# Redesigning a minibinder for an FK506-binding protein

The target is a probable FK506-binding protein from *Corynebacterium glutamicum*.

Target sequence: MEKPQIELPVGPAPEDLVISDIIVGEGAEARPGGEVEVHYVGVDFETGEEFDSSWDRGQTSQFPLNGLIAGWQEGIPGMKVGGRRQLTIPPEAAYGPEGSGHPLSGRTLVFIIDLISA

Starting binder sequence: MSKEEIIELMIEKAKEVLKENGIDPGDDYYVSVFELPEFILLSMSVLKDGKEHFVAVIYDKKKGEIIEAEPVLAPHIYQR

Predicted structure:
Amino acid sequence: MEKPQIELPVGPAPEDLVISDIIVGEGAEARPGGEVEVHYVGVDFETGEEFDSSWDRGQTSQFPLNGLIAGWQEGIPGMKVGGRRQLTIPPEAAYGPEGSGHPLSGRTLVFIIDLISA
Amino acid sequence: MSKEEIIELMIEKAKEVLKENGIDPGDDYYVSVFELPEFILLSMSVLKDGKEHFVAVIYDKKKGEIIEAEPVLAPHIYQR
Repeated sequence: MEKPQIELPVGPAPEDLVISDIIVGEGAEARPGGEVEVHYVGVDFETGEEFDSSWDRGQTSQFPLNGLIAGWQEGIPGMKVGGRRQLTIPPEAAYGPEGSGHPLSGRTLVFIIDLISA
Repeated sequence: MSKEEIIELMIEKAKEVLKENGIDPGDDYYVSVFELPEFILLSMSVLKDGKEHFVAVIYDKKKGEIIEAEPVLAPHIYQR
């Protein structure tokens, strides 16, 4: 139950969403479009710089999946409570290709997500 | 304007947005700042009655102004 250290993959950013289980949980399974309670940390793939973390806020966060970027909507279902999963999210599943109008457009984002409840 | 002064403006804007939505942050809020080459991103979070409330603020360095400040479902992972 500690904030993970993200080790950035060596090499080029992937073209597709990469889902890697660090810990496979044994509890309830997150379903598509469900509401999840998580701890998470997100970093920029290129620089390793952290941009978001529930750990630093001091509590878990609860989100409806349908309101989140596509990489979360696609990458979290199938996780089980107690699990830890890394998502490497290409721009197409985040804020779109460069020039899409969002400051994070064109960026690959890396998250480690702990599923606390589903 | 210095980065510190810009961040202070973004914080005050985030508080204004929260108050417009019925949430007075007072001194009890968390701020996360992420600086990009052309933008400064700020999120403010407030925990009220067991529920997190977030505001995302975007400062455009080239224009020298805040271009977005709105309540969001989650910092930097919400859909548009």

All structures and binding effects described here come from computational prediction, and none from laboratory measurement.

## The first strand and the tail

In round 1, grafting F34Y and Q79P onto the starting binder improves its predicted grip. On the binder's first strand, Y34 still lies against target F51 and L104, and gains hydrogen bonds to D44 and T47. In the C-terminal tail, P79 gives up glutamine's hydrogen bonds and rests on target L68 and I69. Either mutation could be responsible, and both enter the incumbent, the best design so far.

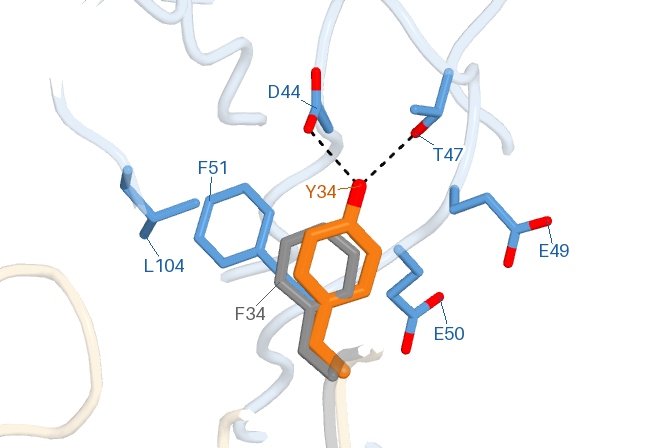
F34Y near target D44, T47 and F51, with the old side chain gray, the new one orange and target residues blue. Throughout, dashed lines are the polar contacts of just the one model drawn; the text goes by what most predictions agree on, which may be fewer bonds.

Round 2's L47K and L73I are predicted to leave binding about as tight as before. On the second strand, K47 makes fuller contact with target Q59, while I73 in the tail keeps target G67 but loses P64. Neither mutation is kept.

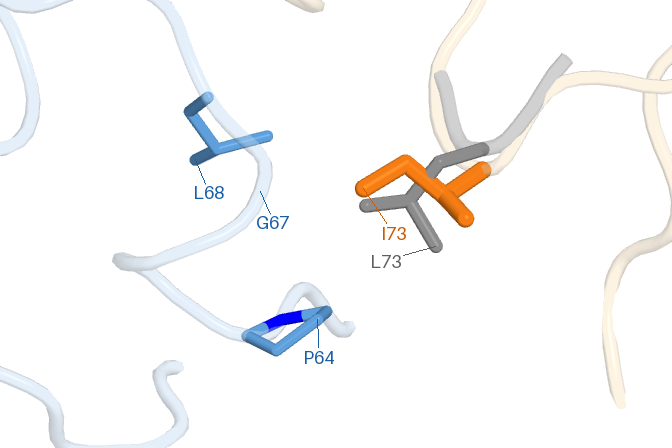
L73I beside target P64, G67 and L68.

In round 3, the binder bearing I23L, E35D, L47K and H76W is modelled to engage more tightly than the incumbent. Binder positions 23 and 35 make no lasting target contact, and K47 hydrogen-bonds to target Q59. In the tail, W76 retains target F51 and trades D52 for H102 and L104. Its larger ring plausibly covers this patch better, though its effect isn't isolated. All four mutations carry forward.

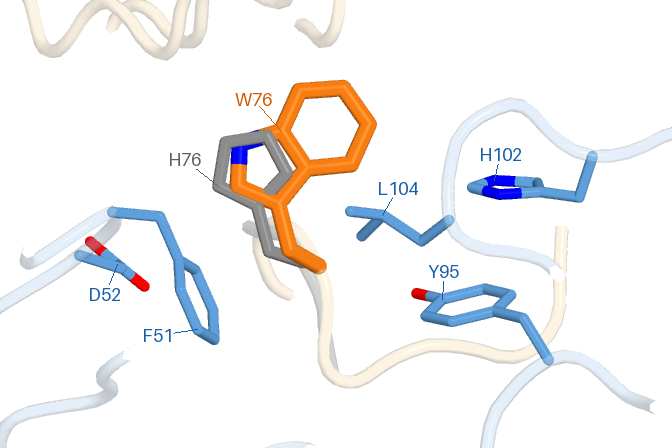
H76W among target F51, D52, H102 and L104.

Round 4 grafts on the reversions W76H and P79Q, loosening the predicted grip. Q79 regains a backbone hydrogen bond with target G67, but H76 no longer reaches target H102 or L104. That fits a role for the big ring, and the incumbent stays.

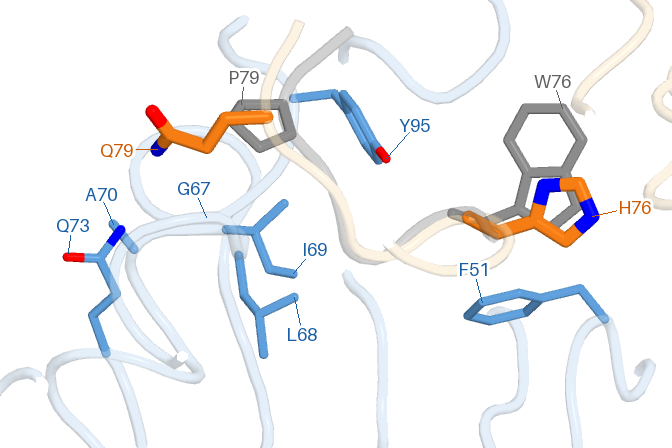
W76H and P79Q near target F51, G67, L68 and I69.

## The tail and the hydrophobic pocket

In round 5, I67Y, L73F, W76F and Y78K are expected to leave the binder holding far less tightly. Binder I67 has no stable target contact, whereas the other three sit in the tail, along target P64, F51 and Y95. The variant cannot be placed reliably, so contacts don't explain its rejection.

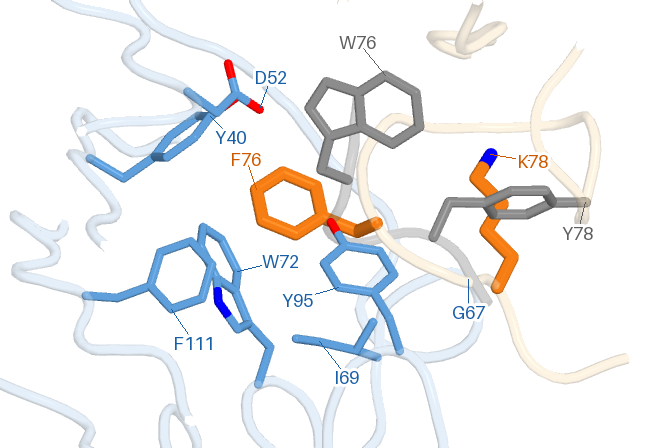
W76F and Y78K with target Y40, D52, I69 and Y95.

The round 6 binder, bearing Y34R, P37Y, K47T and I77Q, is predicted to engage far less tightly. The incumbent's I77 fills a pocket of target F63, L68, W72 and F111, and polar glutamine keeps only L68 of these. R34 also leaves target D44 and T47 for salt bridges with E50 and D56. The new polar contacts apparently cannot repay the lost burial.

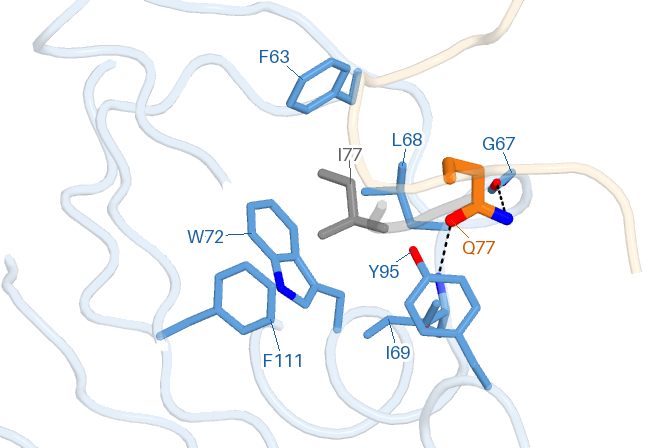
I77Q among target F63, L68, W72 and F111.

Grafting on Y34N, L36V and I77W in round 7 greatly loosens the computed grip. W77 is hydrophobic, yet loses target F63 and the backbone hydrogen bond with I69, suggesting it is too bulky to seat properly. On the first strand, the smaller N34 drops target D44 and E49, and V36 drops target P103.

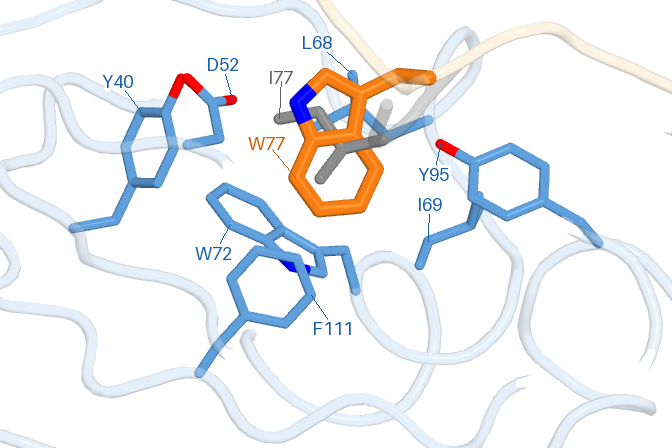
I77W among target L68, I69, W72 and F111.

## Around target F51 and R57

Round 8's Y34F and W76H leave predicted binding far weaker. Without a hydroxyl, F34 loses the hydrogen bonds to target D44 and T47, while H76 again falls short of target H102 and L104. Both binder residues touch target F51, so the losses may compound, but their shares can't be separated.

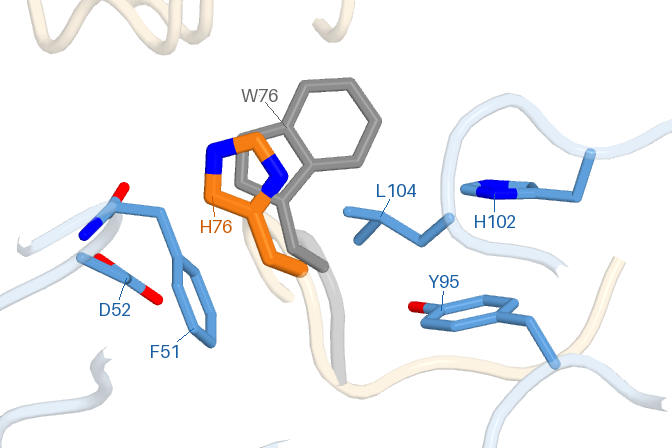
W76H beside target F51, D52, H102 and L104.

In round 9, the binder bearing Y30H, Y34I and Y78F is modelled to engage far less tightly. H30 still lies on target D56 and R57, and F78 keeps its backbone hydrogen bond to target Y95. The clearest loss is at I34, which holds only target F51, perhaps because a short, branched side chain cannot span what a ring does.

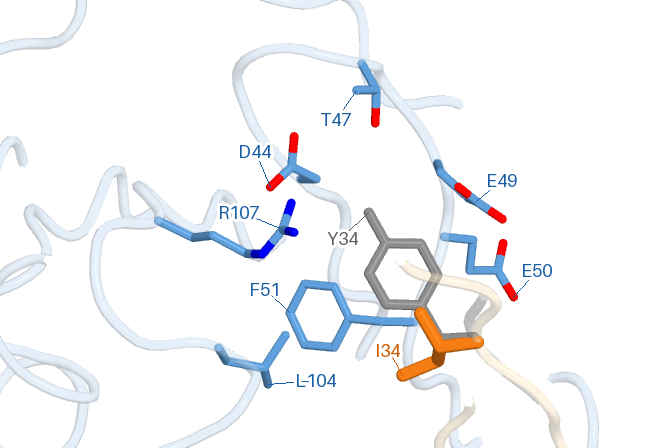
Y34I near target D44, T47, E49 and F51.

Adding Y30N, S32Y, I77V and R80Q in round 10 sharply loosens the predicted grip. N30 largely leaves target D56 and R57, and V77 stays in the pocket but loses target L68. The bulky Y32 gains target E50 and may displace binder Y34, whose hydrogen bonds vanish. Binder position 80 only grazes target H102 either way.

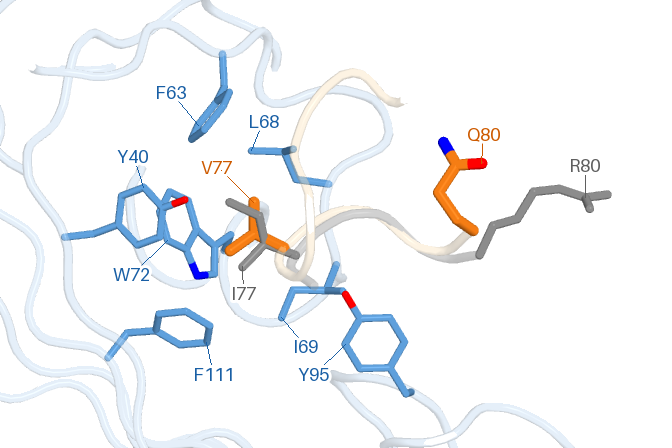
I77V and R80Q with target F63, L68, W72 and F111.

## The pocket and the loop at target P103

In round 11, W76F, I77P and P79R are expected to leave binding weaker. F76 keeps target F51 and L104 but misses H102. P77 preserves much of the pocket packing, though it loses target F111 and, having no backbone NH, the hydrogen bond to Y95. R79 gains hydrogen bonds to target G67 and A94, apparently too little compensation.

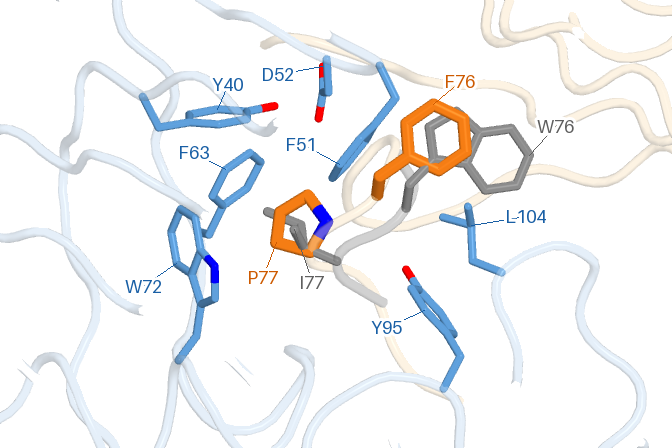
I77P and W76F among target Y40, F51, F63 and Y95.

Bearing P37G, F39V, I58L and I77H, the round 12 binder is predicted to engage far less tightly. H77, like glutamine earlier, hydrogen-bonds to target G67 and abandons the pocket's aromatic lining. V39 loses target P103, which L58 still touches. The round 3 design remains the incumbent.

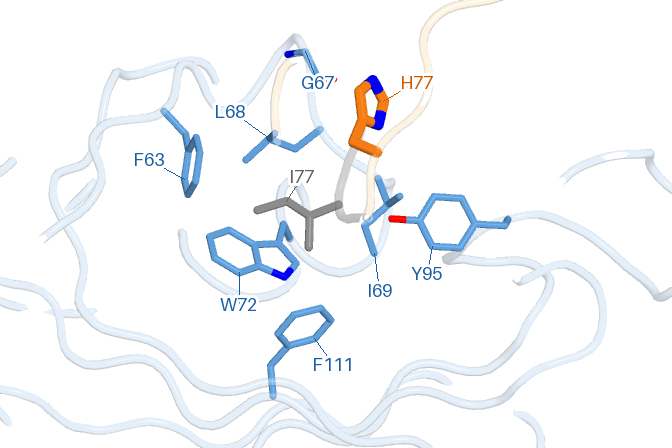
I77H near target F63, G67, L68 and W72.

Grafting on Y34F, A56E and L73I in round 13 slightly improves the predicted grip. F34 sheds tyrosine's hydrogen bonds but covers target D44, E49, F51 and L104. E56, on the third strand, only brushes target Y95, and I73 keeps target P64 while losing G67. No contact clearly explains this small gain, and all three mutations carry forward. The hydroxyl now looks dispensable, which casts more suspicion on W76H in round 8.

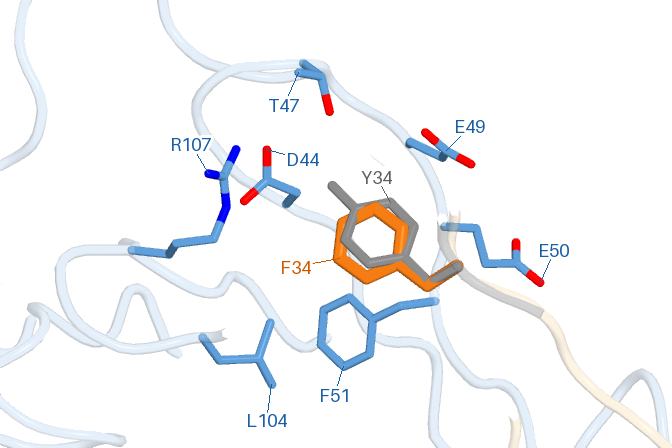
Y34F beside target D44, E49, F51 and L104.

Round 14's F39L, L41V, K47N and E56L leave computed binding far weaker. On the second strand, L39 and V41 still touch target P103, but V41 loses target L104. N47 keeps the hydrogen bond to target Q59, and L56 makes no lasting contact. Thinner packing may contribute, though these modest changes hardly explain so large a drop.

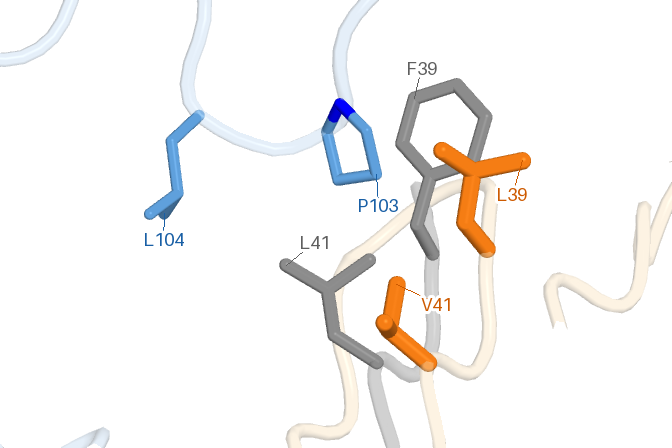
L41V and F39L against target P103 and L104.

## The pocket's rim

In round 15, the binder bearing F34R, P75H, I77Y and Y78Q is predicted to engage far less tightly. The mutations replace the ring lying on target F51 with a charge and enlarge the pocket residue. The resulting placement is too uncertain to show which contacts change.

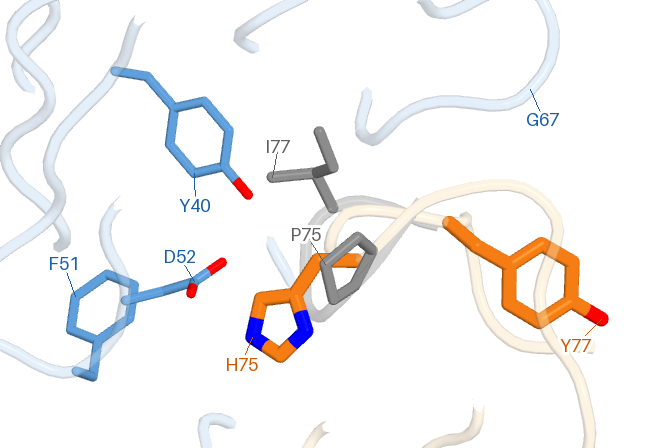
I77Y and P75H near target Y40, F51, D52 and G67, with the old binder laid onto the new pose.

Grafting on Y30G and Y78I in round 16 greatly loosens the modelled grip. Glycine removes the ring that lies across target D56 and R57, and may also destabilize the binder's first strand. I78 keeps its backbone hydrogen bond to target Y95 but loses G67. Either missing ring could matter, and the incumbent stays.

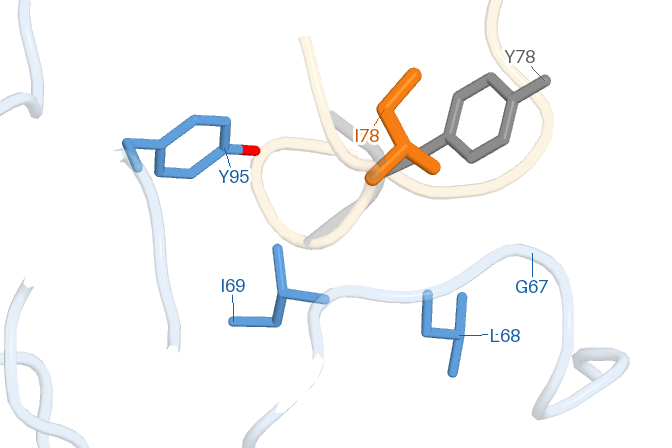
Y78I near target G67, L68, I69 and Y95.

## The whole interface

The best design comes from round 13 and is predicted to bind far better than the start, with a confidently modelled interface. It carries I23L, E35D, L47K, A56E, L73I, H76W and Q79P, with position 34 back to phenylalanine.

Final binder sequence: MSKEEIIELMIEKAKEVLKENGLDPGDDYYVSVFDLPEFILLSMSVKKDGKEHFVEVIYDKKKGEIIEAEPVIAPWIYPR

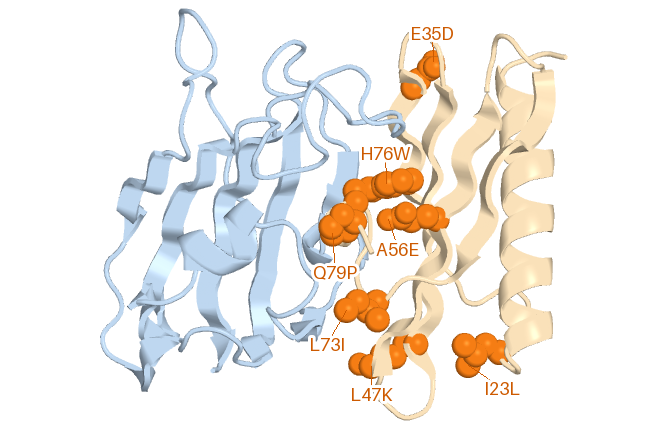
The final complex, with the target pale blue, the binder pale orange and side chains that differ from the start as orange spheres.

The predictions favor a medium-sized hydrophobic side chain, here binder I77, in the pocket of target F63, L68, W72 and F111, with backbone hydrogen bonds to target I69 and Y95. Beside it, they favor tryptophan at binder position 76, spanning target F51, H102 and L104, and accommodate proline at 79.

On the binder's sheet, they favor phenylalanine or tyrosine at 34, tyrosine at 30 over target D56 and R57, and full-sized hydrophobic residues at 36, 39 and 41 around target P103. Binder K47 and the unvaried E52 supply polar contacts near target Q59.

Avoid polar, oversized or shortened residues at binder position 77, smaller rings at 76, and trimming the sheet's packing residues. Every round combines mutations, so each of these preferences is an inference.